User: An exposed phenylalanine sits amid the binding site on my target, a DsrE family protein. How does my 68-residue minibinder meet it?

Target: MKVAYVISSDNSRKILRDMIIPQLEQGIHGAEVVGMFFVFDNTFMLLEGTEIGERLSALHEKTGMVLLACDQCAIEREIQDRLVSGAAIGCFPILYPTLGSAGAEQIITL

Starting binder: SPEEEFAEQFAQNLYPIEYGMFVERHGLDPDDPASVRLFIEDMLDDMKGHVSPEELELFRKAYERVAS

Backbone model:
Amino acid sequence: MKVAYVISSDNSRKILRDMIIPQLEQGIHGAEVVGMFFVFDNTFMLLEGTEIGERLSALHEKTGMVLLACDQCAIEREIQDRLVSGAAIGCFPILYPTLGSAGAEQIITL
Amino acid sequence: SPEEEFAEQFAQNLYPIEYGMFVERHGLDPDDPASVRLFIEDMLDDMKGHVSPEELELFRKAYERVAS
Repeated sequence: MKVAYVISSDNSRKILRDMIIPQLEQGIHGAEVVGMFFVFDNTFMLLEGTEIGERLSALHEKTGMVLLACDQCAIEREIQDRLVSGAAIGCFPILYPTLGSAGAEQIITL
Repeated sequence: SPEEEFAEQFAQNLYPIEYGMFVERHGLDPDDPASVRLFIEDMLDDMKGHVSPEELELFRKAYERVAS
């Protein structure tokens, strides 16, 4: 099953770092993750040079998983030009066709 | 249909975030039904250039259902 994650809560960082990213790196995650969309303070996870961001960038290179930061959130935080390789900013109206083209069948909010 | 299901899931997951940001940006009352209608029209207008008319109708129905 192809899923996309919306990364929107205070607990999302711990869930990604301790469960989802390790599972994806080991090939044991129960779903094929085709995309992740980061909102609010969670956009900081895509900063270049961070542990989480660089691991997500590597997963993007390995699998083609889409990495998007909410454009409003990233610009407000002044990080839109410092995201890891493979991450981009996007707006909500573009998110639908982007996730659809990636083959997303289910959306899960974390 | 798969397209209808995806539009529904998209709206269910993204509406709370999108609407919250919209009412804050525009200084609107989040509990006012007029705020919801303004959001849905703004979002659909922004999507017009990126999806088909059929997809727009699926999204309109999904957002109206989630907002009700």

Expert: That residue, target Phe92, lies in a helical patch with Tyr96, beside strands that include Ile107 and Thr109. The binder's first helix spans both regions, while its other helices meet the helical patch. All structures and binding changes here are computed predictions, not laboratory measurements.

User: What does Asn13Ser, in the binder's first helix, do in the opening round?

Expert: Predicted binding is essentially unchanged, so the starting design remains the current lead. Binder Asn13 hydrogen-bonds to the backbone of target Ile107 and Thr109, and to the Thr109 side chain. The shorter serine only grazes them, and the contacts don't explain why that is tolerated.

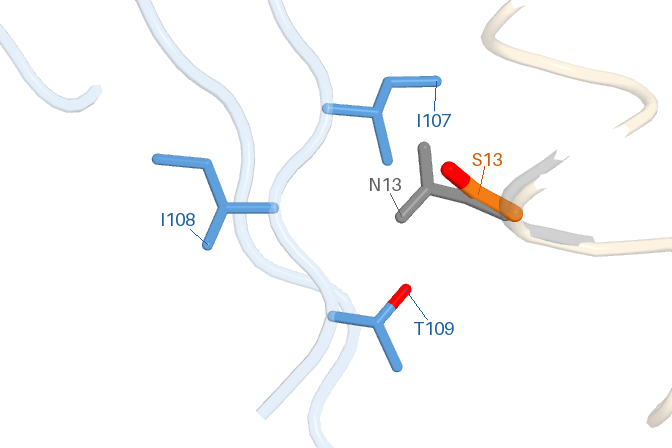
Asn13Ser beside target Ile107 and Thr109, with the old side chain gray, the new one orange and target residues blue. Only one of the repeated predictions is pictured each time, with dashes for its possible hydrogen bonds; the description keeps to bonds found in a majority of the models.

User: What about Leu14Phe+Glu18Ile+Arg25Tyr, along the same helix?

Expert: This is expected to hurt badly. In the current lead, binder Leu14 nestles among target Val6, Phe37, Phe92 and Leu95, binder Glu18 touches target Phe92, and binder Arg25 hydrogen-bonds to target Gln72. The variant has no reliable placement, and no single mutation can be blamed.

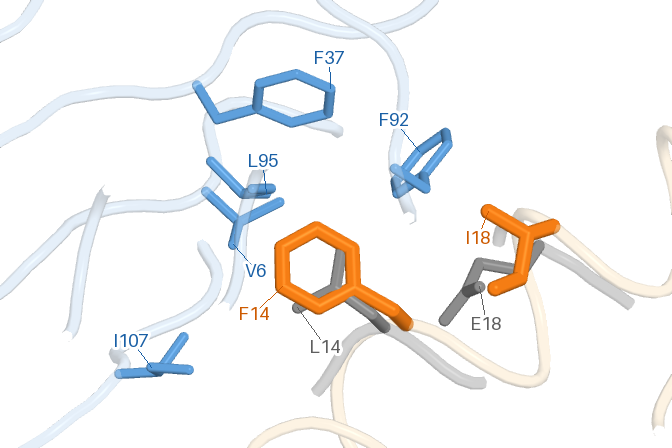
Leu14Phe+Glu18Ile with target Val6, Phe37, Phe92 and Leu95.

User: And Met21Glu?

Expert: It is predicted to weaken binding. Binder Met21, late in the first helix, lies against target Phe40, Gln72, Cys73 and Phe92, whereas glutamate keeps only Phe40. A charge probably suits this largely nonpolar patch poorly.

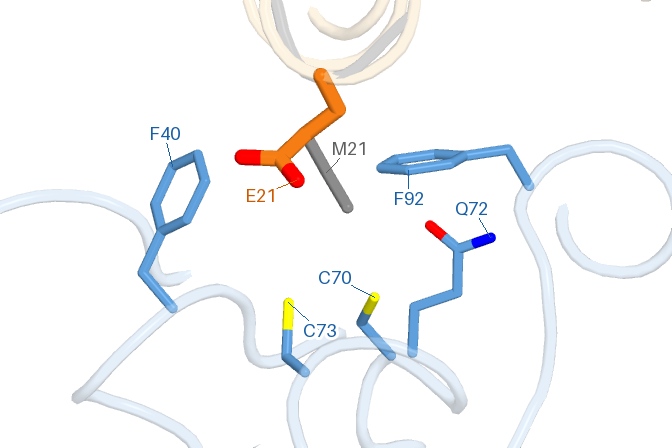
Met21Glu near target Phe40, Gln72, Cys73 and Phe92.

User: How does Met21Phe compare with the current lead?

Expert: It too is expected to hurt. The ring keeps methionine's partners and adds target Val39, so the contacts alone don't explain the result. Perhaps a flexible nonpolar chain fits better than either a rigid ring or a charge.

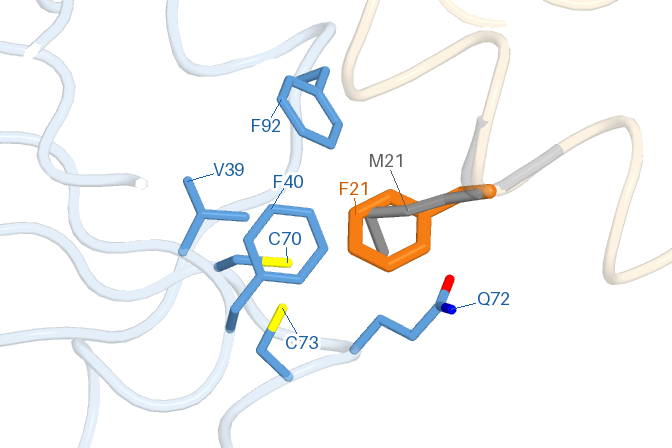
Met21Phe among target Val39, Phe40, Gln72 and Phe92.

User: What happens with Glu18Met?

Expert: Binding is predicted to stay about level, and the mutation is not kept. Either side chain rests on target Phe92, suggesting that the charge matters little here. Binder Phe6 also gains contact with target Gly100, without evident benefit.

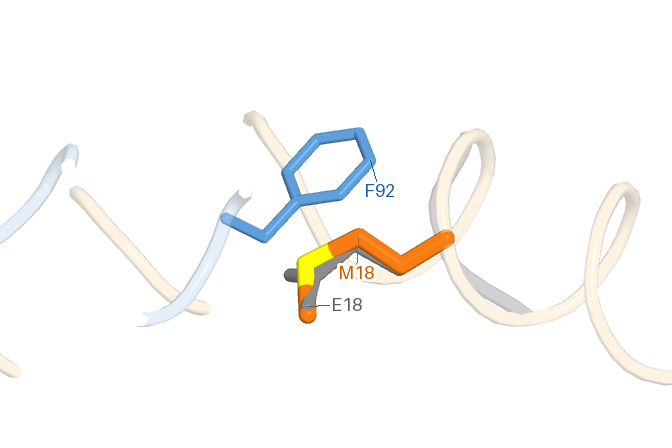
Glu18Met beside target Phe92.

User: How about Phe6Ile+Ile17Val+Phe59Tyr?

Expert: Together they are predicted to weaken binding greatly. Beforehand, binder Phe6 and third-helix Phe59 both touch target Tyr96, while binder Ile17 meets target Val39, Phe40 and Phe92. Shrinking two nonpolar side chains and adding a hydroxyl may spoil that fit, but no trustworthy complex emerges to show it.

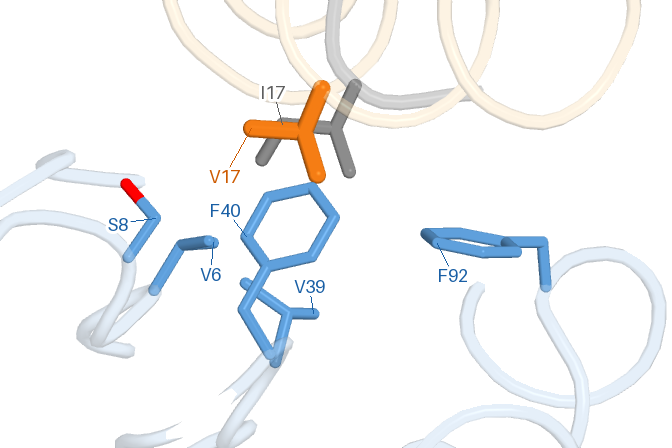
Ile17Val, overlaid on the earlier design's pose, near target Val39, Phe40 and Phe92.

User: And Phe10Pro+Asn13Ser+Glu18Pro?

Expert: These are expected to hurt severely, leaving the binder's position uncertain. Binder Phe10 ordinarily contacts target Leu95, Tyr96 and Ile107. Proline removes that ring and cannot donate a backbone hydrogen bond, so the prolines plausibly disrupt the first helix.

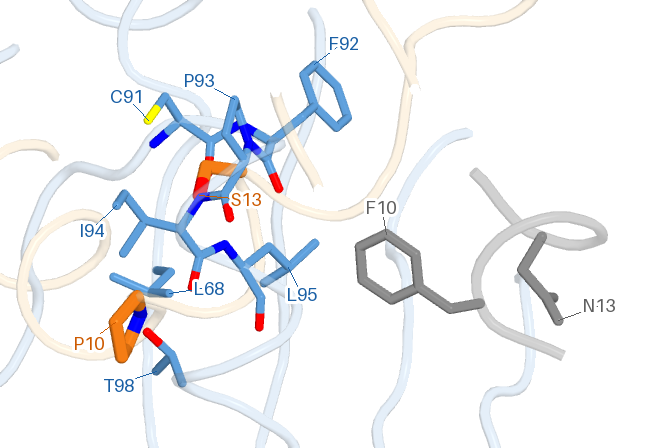
Phe10Pro+Asn13Ser, overlaid on the earlier design's pose, with target Phe92, Pro93 and Leu95.

User: What does Asn13Phe do?

Expert: It is predicted to weaken binding sharply, with no dependable bound arrangement. Phenylalanine cannot make asparagine's hydrogen bonds to target Ile107 and Thr109. Since serine is tolerated in this same design, the ring's bulk is probably part of the problem.

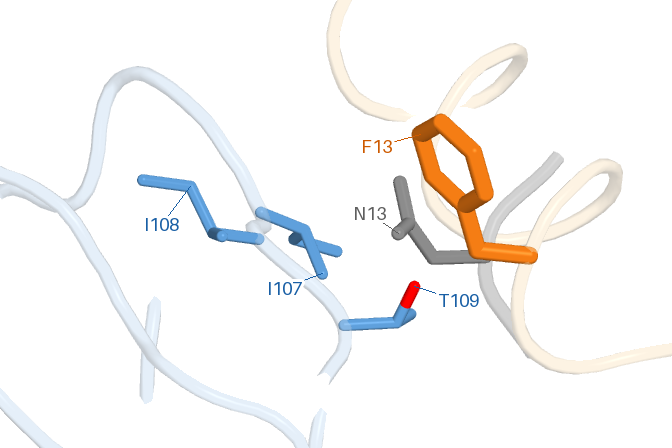
Asn13Phe beside target Ile107, Ile108 and Thr109.

User: What about Glu5His+Glu55Asp+Val66Ala?

Expert: This combination is expected to help and becomes the current lead. Binder His5 hydrogen-bonds to the backbone of target Glu105, where glutamate has no lasting contact, and binder Phe6 gains target Gly100. In the binder's third helix, Asp55 loses glutamate's hydrogen bond to target Tyr96, while position 66 has no steady partner either way. The histidine bond could contribute, but no variant isolates it.

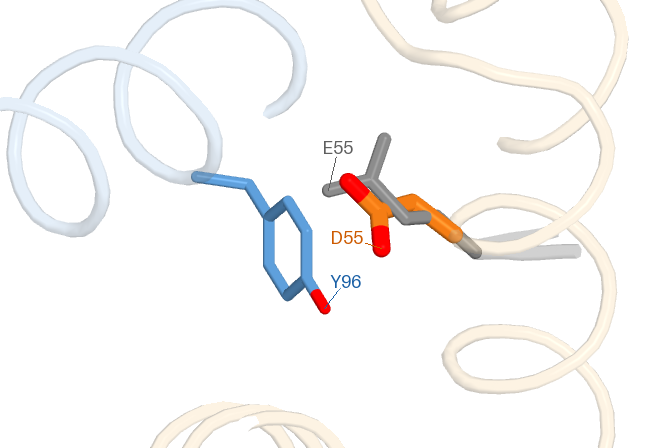
Glu55Asp beside target Tyr96.

User: How does Leu14Phe fare alone?

Expert: Binding is predicted to weaken greatly. The ring retains leucine's partners and reaches target Ile107, but binder Ile17 and Met43 both lose target Phe92. The larger side chain seems to wedge the surrounding surfaces apart.

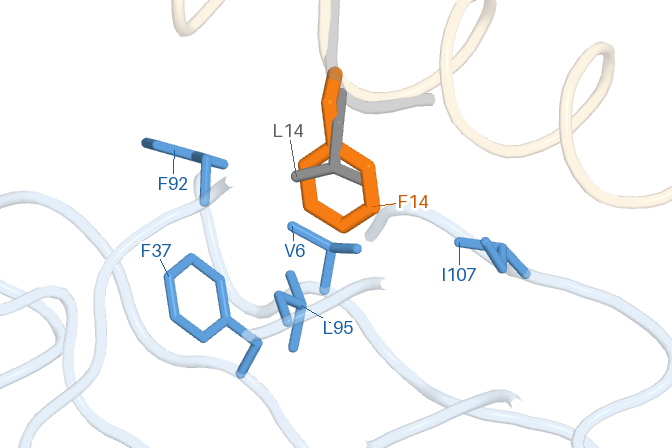
Leu14Phe among target Val6, Phe37, Phe92, Leu95 and Ile107.

User: And Phe6Ile by itself?

Expert: That is expected to hurt. Binder Phe6 covers target Tyr96, Leu99, Gly100 and Ala104; isoleucine keeps Tyr96 but trades the rest for Glu105 and Ile107. Elsewhere, contacts with target Phe37, Pro97 and Gln106 disappear, suggesting that the broad ring helps seat the whole binder.

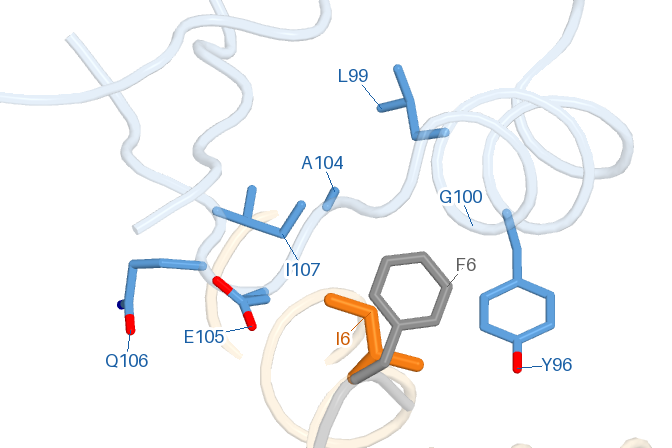
Phe6Ile near target Tyr96, Leu99, Glu105 and Ile107.

User: What comes of Phe10Val+Ile17Phe+His50Val?

Expert: The set is predicted to weaken binding drastically, and no credible complex results. It shrinks binder Phe10, which faces target Leu95, enlarges binder Ile17 beside target Phe40, and replaces the binder's loop residue touching target Ile94. A cavity alongside crowding is possible, though the effects cannot be separated.

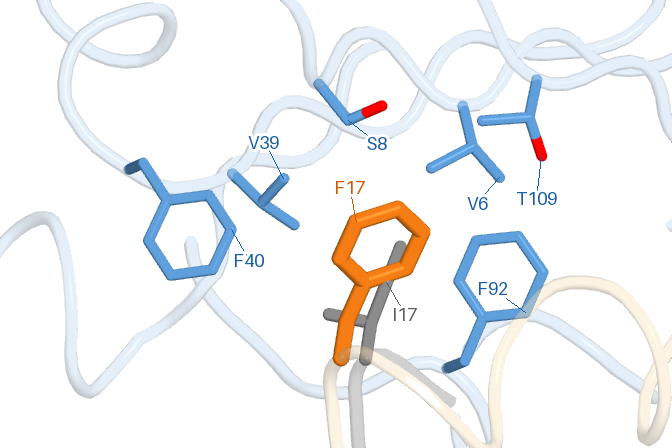
Ile17Phe near target Val39, Phe40 and Phe92.

User: What about Val36Ala, in the second helix?

Expert: It is predicted to strengthen binding and joins the current lead. Neither valine nor alanine touches the target consistently, so contacts don't explain the gain. Alanine favors helices more than valine does, which might steady the binder's fold.

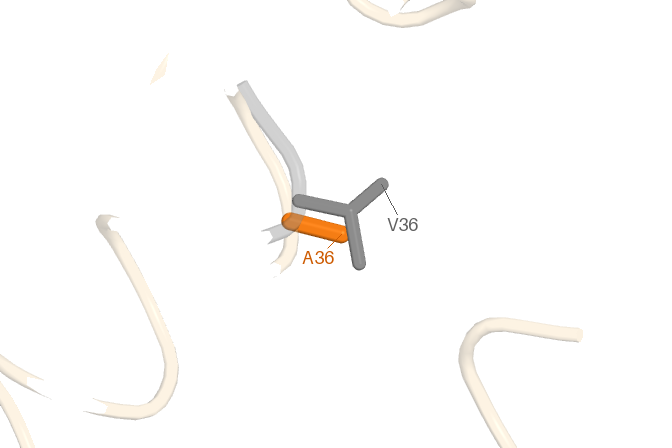
Val36Ala, with no target residue close enough to draw.

User: And His5Phe+Phe10Trp+Arg25His?

Expert: This round is expected to hurt considerably, and the binder cannot be placed with confidence. Phenylalanine cannot reproduce binder His5's hydrogen bond to target Glu105, and tryptophan may crowd target Leu95, Tyr96 and Ile107. Binder Arg25 only brushes target Gln72 beforehand, but each mutation's share is unknown.

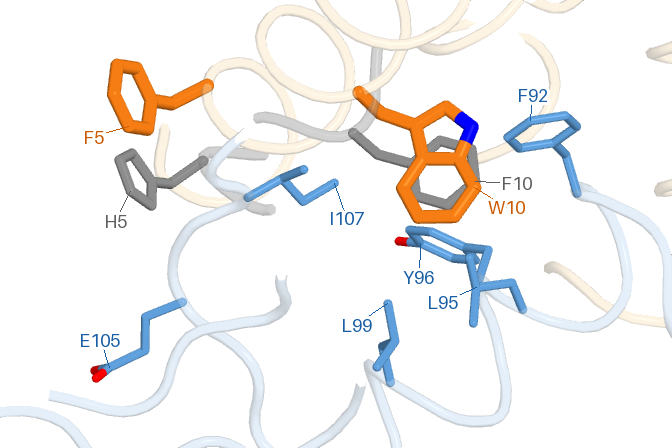
His5Phe+Phe10Trp with target Leu95, Tyr96, Glu105 and Ile107.

User: What does Asn13Ser do in the current lead?

Expert: Here it is predicted to weaken binding sharply. Serine again gives up the hydrogen bonds to target Ile107 and Thr109. Now binder His5 also loses its bond to target Glu105, and binder Phe6 exchanges target Leu99 and Gly100 for Ile107. Tolerance of a mutation apparently depends on the rest of the sequence.

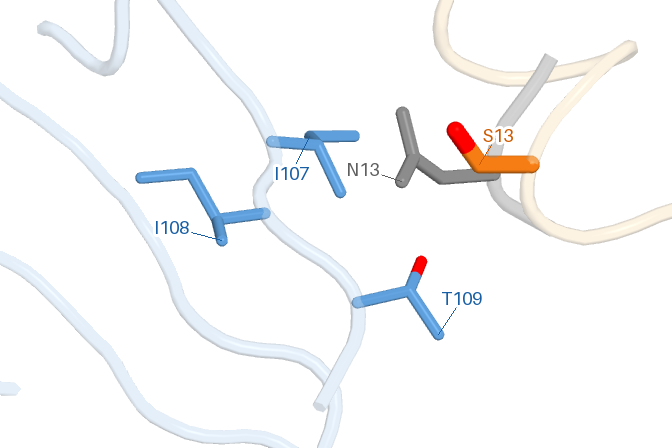
Asn13Ser alongside target Ile107, Ile108 and Thr109.

User: And Asn13Tyr?

Expert: Tyrosine is expected to hurt greatly, yielding no reliable binding geometry. Despite its hydroxyl, it is probably too bulky to reproduce asparagine's close hydrogen bonding with the target strand.

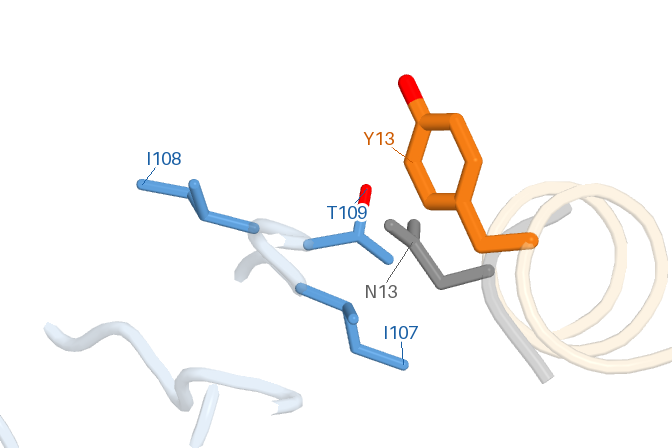
Asn13Tyr next to target Ile107, Ile108 and Thr109.

User: How about Gln9Ala+Asn13Thr+Glu18Phe?

Expert: Binding is predicted to weaken by a wide margin. Binder positions 9 and 13 lose their hydrogen bonds to the target strand around Ile107, and binder His5 loses its bond to target Glu105. Binder Phe18 keeps target Phe92 and reaches target Phe37, which binder Leu14 relinquishes. Added aromatic contact seemingly cannot replace the polar attachments.

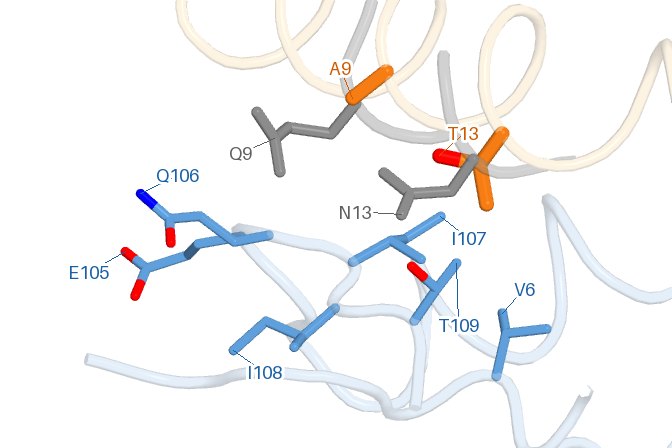
Gln9Ala+Asn13Thr near target Gln106, Ile107 and Thr109.

User: What does Phe59Leu do?

Expert: It is expected to help and is carried forward. Like phenylalanine, this third-helix leucine leans on target Tyr96, and binder Asp55 now settles against that ring too. The smaller side chain may let the helix fit more snugly.

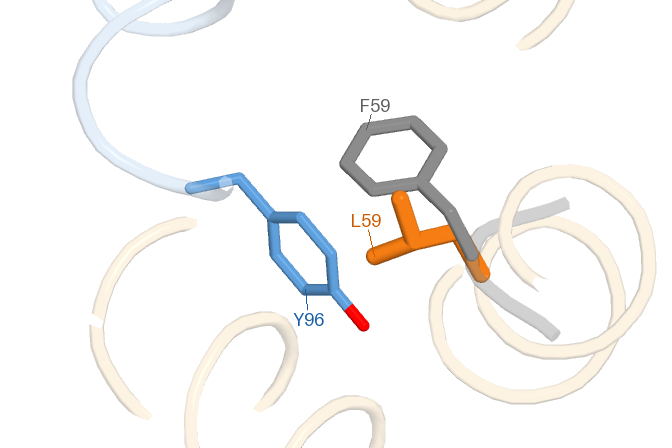
Phe59Leu beside target Tyr96.

User: Which design ranks highest overall?

Expert: The one carrying Glu5His+Val36Ala+Glu55Asp+Phe59Leu+Val66Ala, which is predicted to bind far more strongly than the start.

Its sequence: SPEEHFAEQFAQNLYPIEYGMFVERHGLDPDDPASARLFIEDMLDDMKGHVSPEDLELLRKAYERAAS

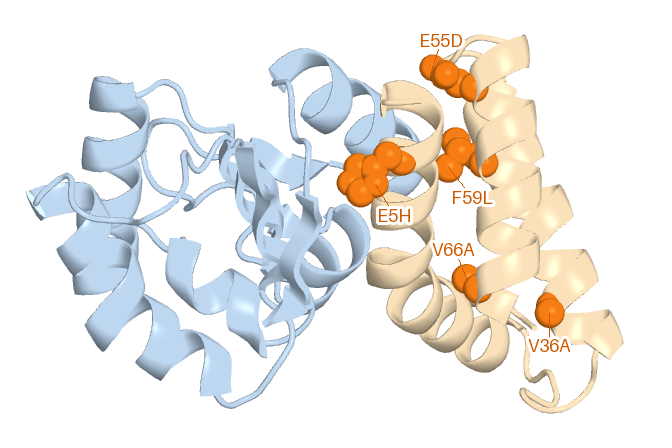
The whole final complex, with the target pale blue, the binder pale orange and side chains that differ from the start as orange spheres.

User: What does this target want from a binder?

Expert: The predictions favor a closely fitted nonpolar face on the binder's first helix: aromatic Phe6 and Phe10 by target Tyr96, and aliphatic Leu14, Ile17 and flexible Met21 around target Phe92. Evidence for binder Phe10 and Ile17 is less direct, since they change only in combinations. Binder position 18 accepts glutamate or methionine in the starting design.

They also favor polar side chains that hydrogen-bond to the target's backbone from Glu105 to Thr109: binder Asn13 most clearly, with His5 and Gln9 alongside. On the binder's other helices, they prefer leucine at 59 and alanine at 36.

Binder changes to avoid, by these predictions, are rings at 13, 14 or 21, glutamate at 21, isoleucine at 6, a shortened side chain at 13 and, probably, prolines within the first helix.